# Minibinder edits against a HIRAN protein

The target was a HIRAN protein from Gammaproteobacteria.

Target sequence: MKPWLLSLYPWLRLSVAAGRLTANRWLFRTRKRIFLQQSLLAGFQYYEARALWHRLRPGALVELRRNPENPVDRKAVEVYWRGHKLGHLPRTDNRVIAHLLDRGMKLRARIQALRTSENPWERVQVRVEWEK

Starting binder: DKEAKNKLKEEVGESLVKLVEEQKKKGVSEETLKKRAKIFVKKMKRKIKKAKASELNALMLELSLDPKDIIKK

Co-folded model of the target and the binder:
Amino acid sequence: MKPWLLSLYPWLRLSVAAGRLTANRWLFRTRKRIFLQQSLLAGFQYYEARALWHRLRPGALVELRRNPENPVDRKAVEVYWRGHKLGHLPRTDNRVIAHLLDRGMKLRARIQALRTSENPWERVQVRVEWEK
Amino acid sequence: DKEAKNKLKEEVGESLVKLVEEQKKKGVSEETLKKRAKIFVKKMKRKIKKAKASELNALMLELSLDPKDIIKK
């Protein structure tokens, strides 16, 4: 290990057992399904989710689509159900998922929960996993 | 949480070593290695500081892929 690396990133002193540090990567190698993120759906009131509410079910698969041309949020990740736009991941929760999608990762997303609420942003919970 | 961020710090260290070793095998000069490592650490320190508990598995997955992507912007 080059000595200037320790000056740049002192946490490397804990890497004397590199195999121990790769234990988290071993979990990703051996698990078939990795939980990545759970977040509420944003924009429920502006798209088709209200009209489809009675058809949505917990566990339903949804599609994540990148919209890098969104003028308000270049990290926008849209959520679709059977071709109908339901909304998008919250701007505060979409950064890493957007990066993974841009790298060509195939992520699995589904409706985790549905809740009646006066606030539209609390109604739909989306769970995102990596399955490979 | 603090424990989860510590796990992320360790994963960043592993990714940094991987980056430097792979670039060295490609014949990258020591000066360029130091420059790229500095960029990587700067970007990852910011990611660690801003990381939410809800993002940690996704960040760890990102780091387990290819660390060169971190410095490409």

All structures were predicted, and every outcome came from comparing computed interfaces, not from measurement.

## Contacts across the binder's three helices

Design 1 applied Glu10Met + Lys34Gly + Ile48Val + Ala58Leu to the starting binder, the initial reference. Glu10 had no stable partner, Lys34 lay against target Trp4, Ile48 grazed target Tyr9, and Ala58 rested on target Leu36 and Val96. The design came out behind in the prediction. It could not be placed reliably, so contacts offered no explanation.

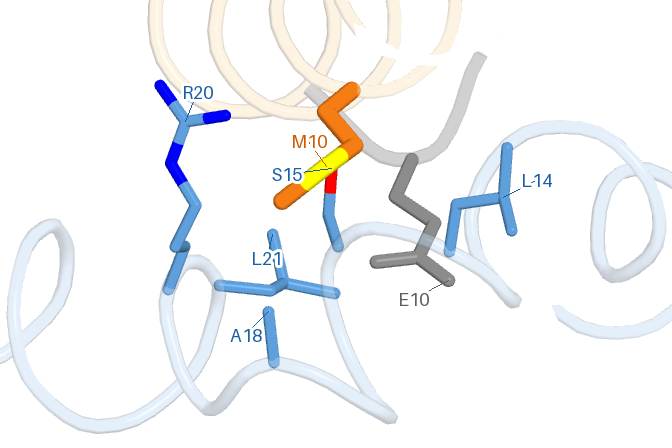
Glu10Met near target Leu14, Ser15 and Arg20, with the old side chain gray, the new one orange and target residues blue. Throughout, dashed lines are the polar contacts of just the one model drawn; a bond that most other predictions lack is treated as absent in the text.

Design 2 carried Glu10Met + Glu62Leu, replacing the unpartnered Glu10 and a helix 3 glutamate salt-bridged to target Arg103. Predicted affinity increased, and this became the reference. Met10 met target Arg20, while Leu62 covered target Val96, His99 and Leu100. Added nonpolar contact may have outweighed polar links lost here and elsewhere, though neither edit was isolated.

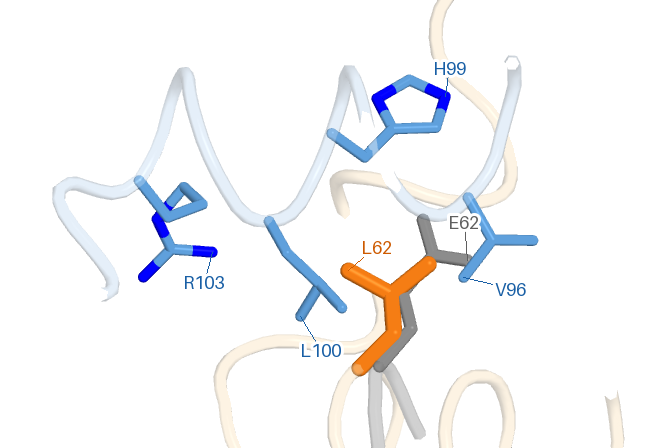
Glu62Leu with target Val96, His99, Leu100 and Arg103.

Design 3 introduced Lys7Trp + Val20Phe + Glu30Trp + Leu61Trp. Lys7 had touched target Trp26, Val20 and Glu30 both met target Lys2 and Trp4, and Leu61 sat among target Leu36, Leu100, Met105 and Trp130. The design was predicted to bind far more weakly. No dependable pose emerged, perhaps because the aromatic rings crowded the interface.

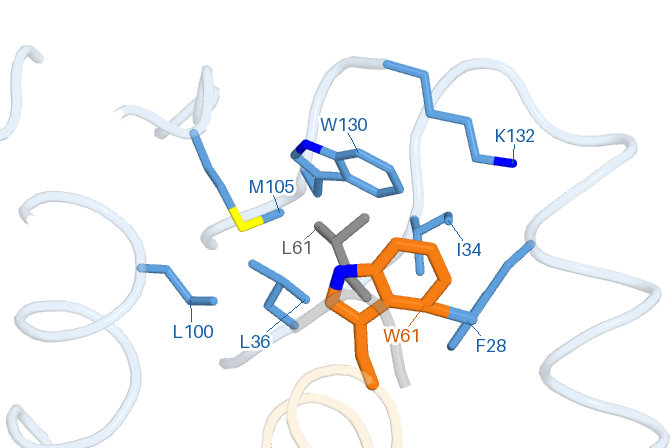
Leu61Trp with target Leu36, Leu100, Met105 and Trp130.

## Helix 1 and neighboring sites

Design 4 made the single edit Lys24Leu, where the lysine had touched target Lys2 despite their shared charge. Predicted affinity decreased sharply, with no clear binding arrangement. Charge repulsion alone would have suggested the opposite, and the contacts did not explain the loss.

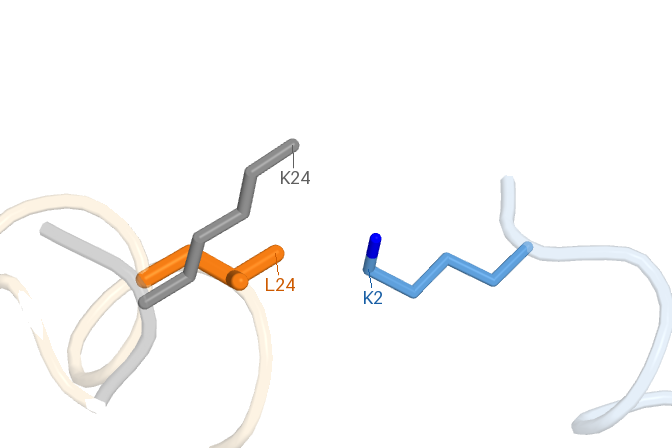
Lys24Leu beside target Lys2, overlaid on the reference pose.

In design 5, Val12Gln replaced a valine lying against target Tyr9. It came out far behind in the prediction and lacked a reliable placement. A longer, polar side chain probably fitted poorly beside the aromatic ring.

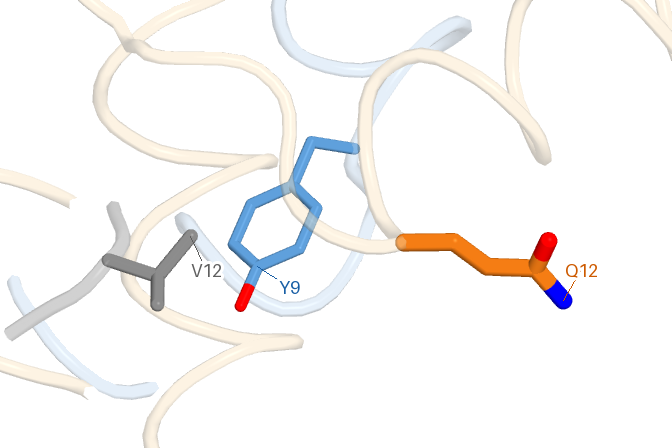
Val12Gln beside target Tyr9, overlaid on the reference pose.

Design 6 was Glu14Asp + Lys47Phe. Glu14 had formed a salt bridge with target Arg20, and Lys47 on helix 2 lay near the similarly charged target Arg95. Binding was predicted to be much weaker. The pose was uncertain, and either edit could have been responsible.

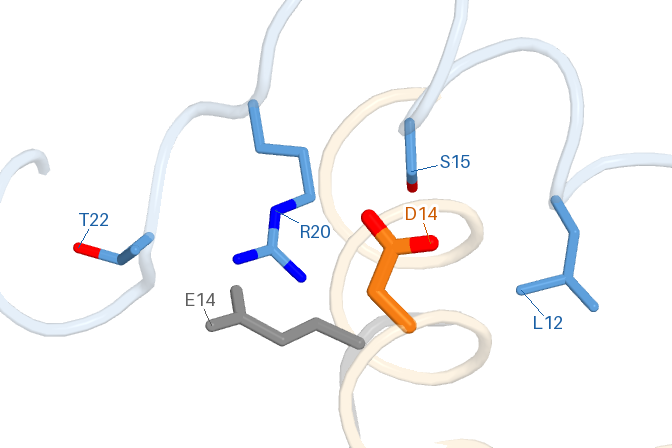
Glu14Asp near target Ser15, Arg20 and Thr22, on the reference pose.

Design 7 combined Leu16Glu + Glu30Asp + Lys45Tyr + Leu61Asp. Leu16 had contacted target Leu5 and Tyr9, Glu30 held target Lys2 and Trp4, Lys45 brushed target Leu8 and Tyr9, and Leu61 occupied the patch around target Leu100. Predicted affinity decreased steeply, and the complex was poorly defined. Putting carboxylates against two hydrophobic surfaces was a plausible cause, since burying charge is costly.

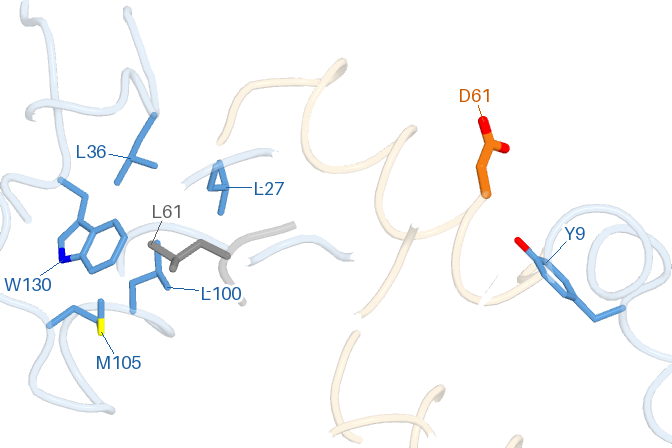
Leu61Asp among target Leu36, Leu100, Met105 and Trp130, on the reference pose.

Design 8, Val12Ala, shortened the valine next to target Tyr9. It came out about level in the prediction and was not carried forward. Ala12 only skimmed the ring, which binder Lys45 now contacted. Taken with design 5, this suggested that the position tolerated lost bulk better than added length and polarity.

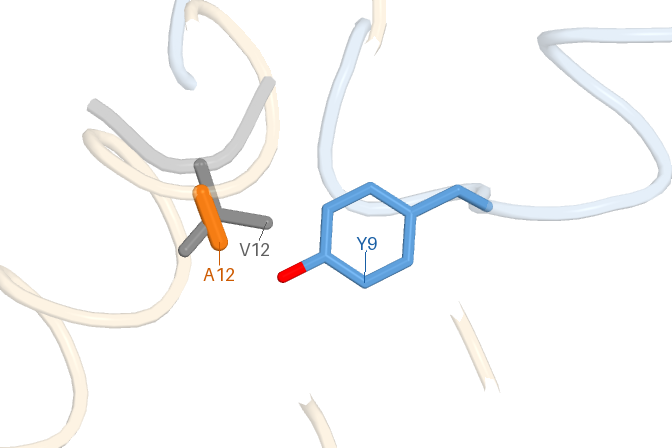
Val12Ala beside target Tyr9.

Design 9 brought Lys9Met + Lys34Val + Lys52His + Ala58Leu. Lys9 had touched target Trp11 and hydrogen-bonded through its backbone to target Tyr9. Lys34 met target Trp4, Lys52 paired with target Asp93, and Ala58 met target Leu36. The design fell far behind in the prediction, without a trustworthy pose. Losing the Lys52 charge or crowding position 58 may have contributed.

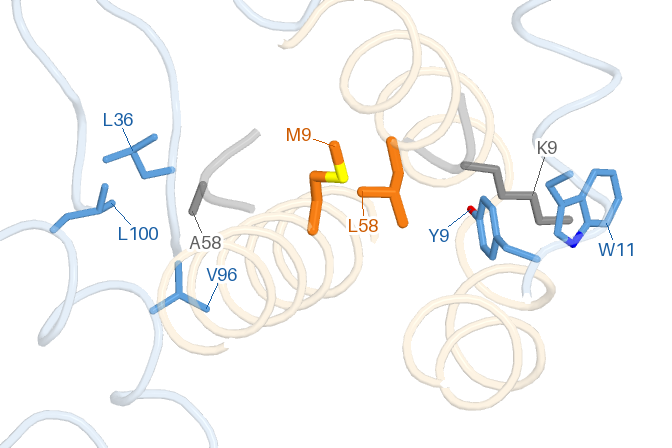
Ala58Leu and Lys9Met with target Tyr9, Trp11, Leu36 and Val96, on the reference pose.

Design 10, Glu14Ala, removed the glutamate paired with target Arg20. It was predicted to bind more tightly and became the reference. Ala14 made only glancing contact with target Leu21, too little to explain the gain. Alanine's preference for helices may have helped, and the salt bridge appeared dispensable.

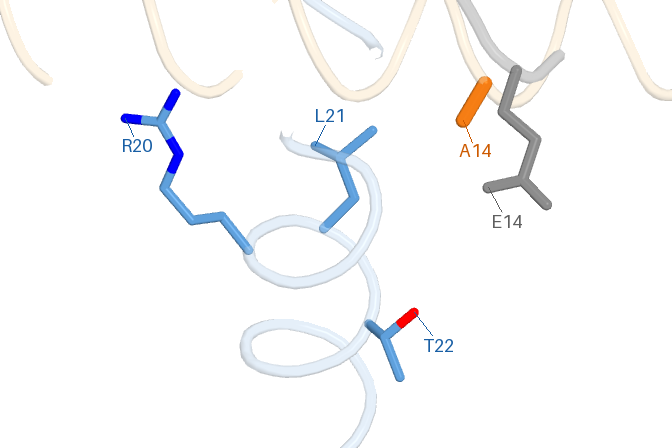
Glu14Ala with target Arg20, Leu21 and Thr22.

## The target's N-terminus and the surface around its Val96

Design 11 carried Glu11Ala + Glu30Asp + Leu62Glu + Pro67Met. Glu11 and Pro67 had no lasting partners, Glu30 bridged to target Lys2 and hydrogen-bonded to target Trp4, and Leu62 touched target Leu100. The design came out far ahead in the prediction and became the reference.

Asp30 kept the salt bridge and still touched target Trp4. The restored Glu62 paired with target Arg95, lay on target Val96 and hydrogen-bonded to target His99. The binder also shifted: its Val17 reached target Val16, its Glu21 target Met1 and its Lys34 target Leu8, while its Lys9 and Val12 released target Tyr9. The new seating may have suited glutamate at position 62, but no single edit could be credited.

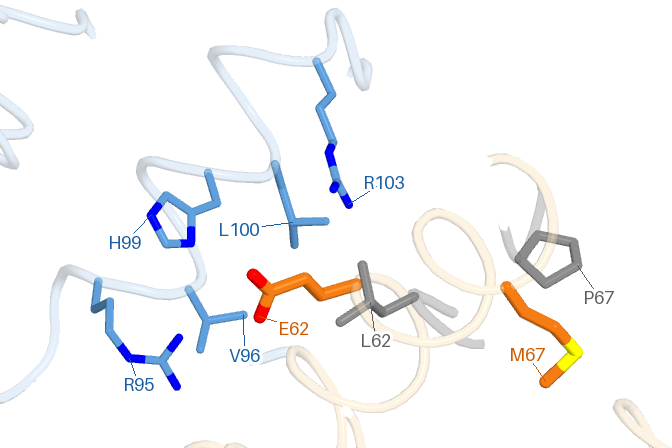
Leu62Glu and Pro67Met with target Arg95, Val96, His99 and Arg103.

Design 12 introduced Lys24Ala + Ala37Val + Lys50Arg + Lys52Ser. Lys24 had touched target Lys2, Ala37 grazed target Trp4, Leu5 and Tyr9, and Lys50 lay near target Arg95. Lys52, in a loop, held target Asp93 and the backbone of target Thr92. Predicted affinity decreased greatly. Val37 gained contact with target Tyr9, but Ala24 and Ser52 scarcely reached the target, and contacts with target Leu8 and Trp11 were lost. Shortening those two lysines may have loosened the interface.

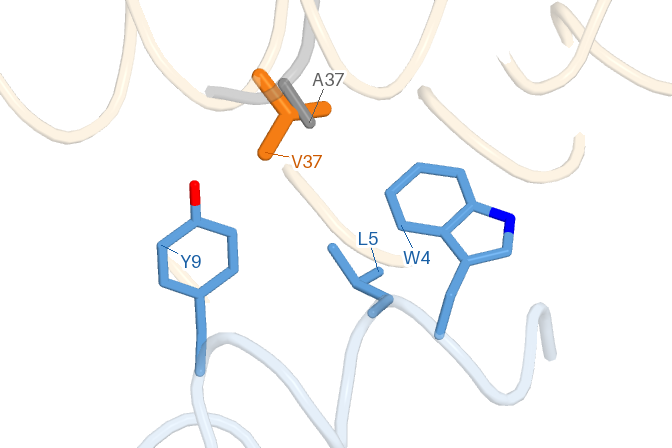
Ala37Val with target Trp4, Leu5 and Tyr9.

Design 13 placed Ser54Pro + Glu55His early in helix 3. Ser54 had brushed target Leu36, Gln37 and Asp93, and Glu55 leaned on target Val96. It was predicted to bind more weakly. Pro54 made little contact, His55 met target Gln37, and binder Lys52 lost its hydrogen bond to target Thr92. Either edit might have disturbed the adjoining loop.

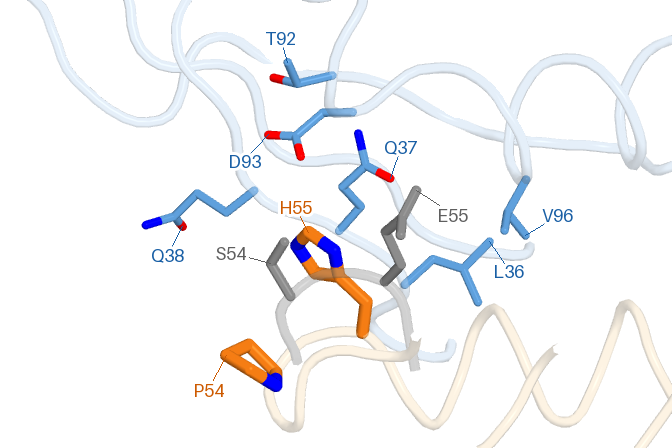
Ser54Pro and Glu55His with target Leu36, Gln37, Asp93 and Val96.

Design 14 was Ala58Ser + Asp66Gln. Ala58 had nestled against target Leu36 and Val96, sharing a backbone-to-backbone hydrogen bond with the former, and Asp66 paired with target Arg103. The prediction put it far behind, with no settled pose. A hydroxyl in a nonpolar site, the lost charge pair, or both could have accounted for this.

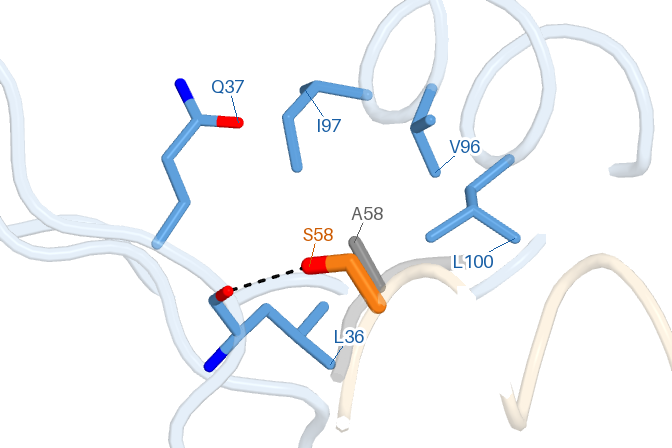
Ala58Ser with target Leu36, Val96 and Ile97.

Design 15 changed only that closely enclosed alanine, with Ala58His. Predicted affinity decreased sharply. His58 still touched target Leu36 and Val96 and added a hydrogen bond to target Gln37. However, the backbone bond to target Leu36 vanished, as did binder Lys52's links to target Thr92 and Asp93. The ring probably held the backbones apart, consistent with the losses in both Ala58Leu designs.

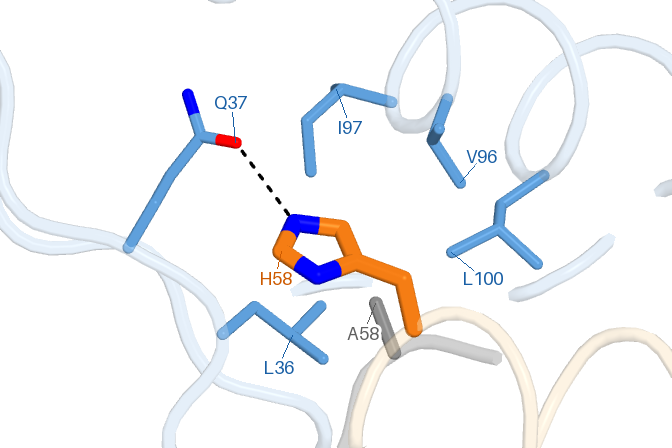
Ala58His with target Leu36, Gln37 and Val96.

Design 16 made Glu21Asp + Lys24Arg on helix 1. Glu21 had hydrogen-bonded to the backbone of target Met1 and Lys2, and Lys24 touched target Lys2. Predicted affinity was essentially unchanged, and the reference stayed. Asp21 hardly reached target Met1, but Arg24 bonded to that residue's backbone, possibly compensating.

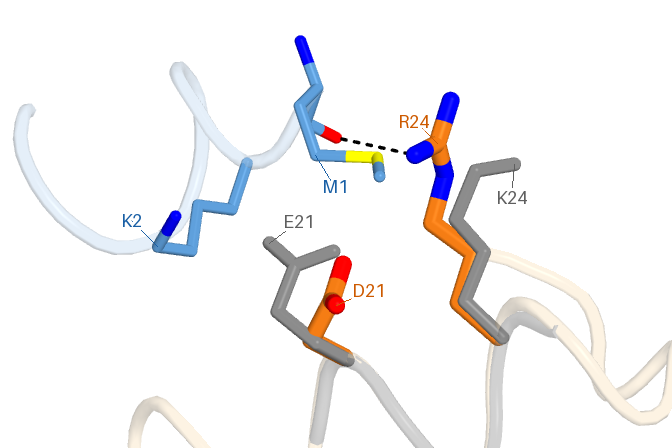
Glu21Asp and Lys24Arg with target Met1 and Lys2.

## The whole interface

Design 11 was the best overall, predicted to bind far more tightly than the start. Its net edits were Glu10Met + Glu11Ala + Glu14Ala + Glu30Asp + Pro67Met.

Final binder: DKEAKNKLKMAVGASLVKLVEEQKKKGVSDETLKKRAKIFVKKMKRKIKKAKASELNALMLELSLDMKDIIKK

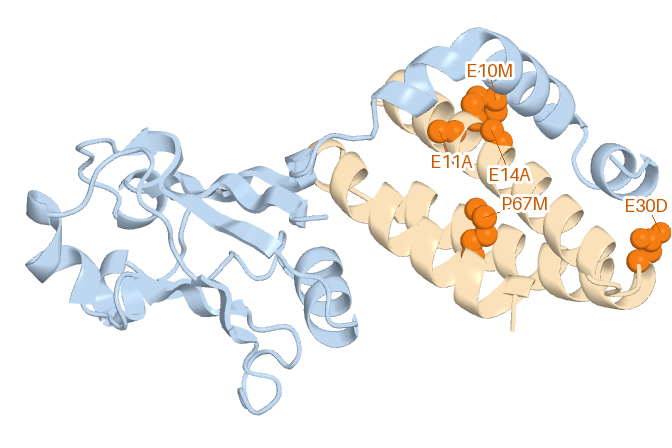
The final complex, with the target pale blue, the binder pale orange and side chains that differ from the start as orange spheres.

The predictions favored a binder covering two largely hydrophobic surfaces. On the target's N-terminal region, binder Met10, Val17, Val20, Leu33, Val41 and Met44 supplied nonpolar contact, with Glu21 and Asp30 adding polar links. On the second surface, binder Ala58 allowed a close backbone approach to target Leu36, and Leu61 covered the patch around target Leu100 and Trp130. Complementary charges bordered it: binder Lys52 with target Asp93, binder Glu62 with target Arg95, and binder Asp66 and Asp69 with target Arg103.

Single edits gave the clearest guidance. The predictions favored alanine over histidine at binder position 58, alanine over glutamate at 14, valine or alanine over glutamine at 12, and a long basic side chain over leucine at 24. Less certainly, combined edits argued against acids at 16 and 61, large aromatics at 20 and 61, and removing the charges at 52 and 66.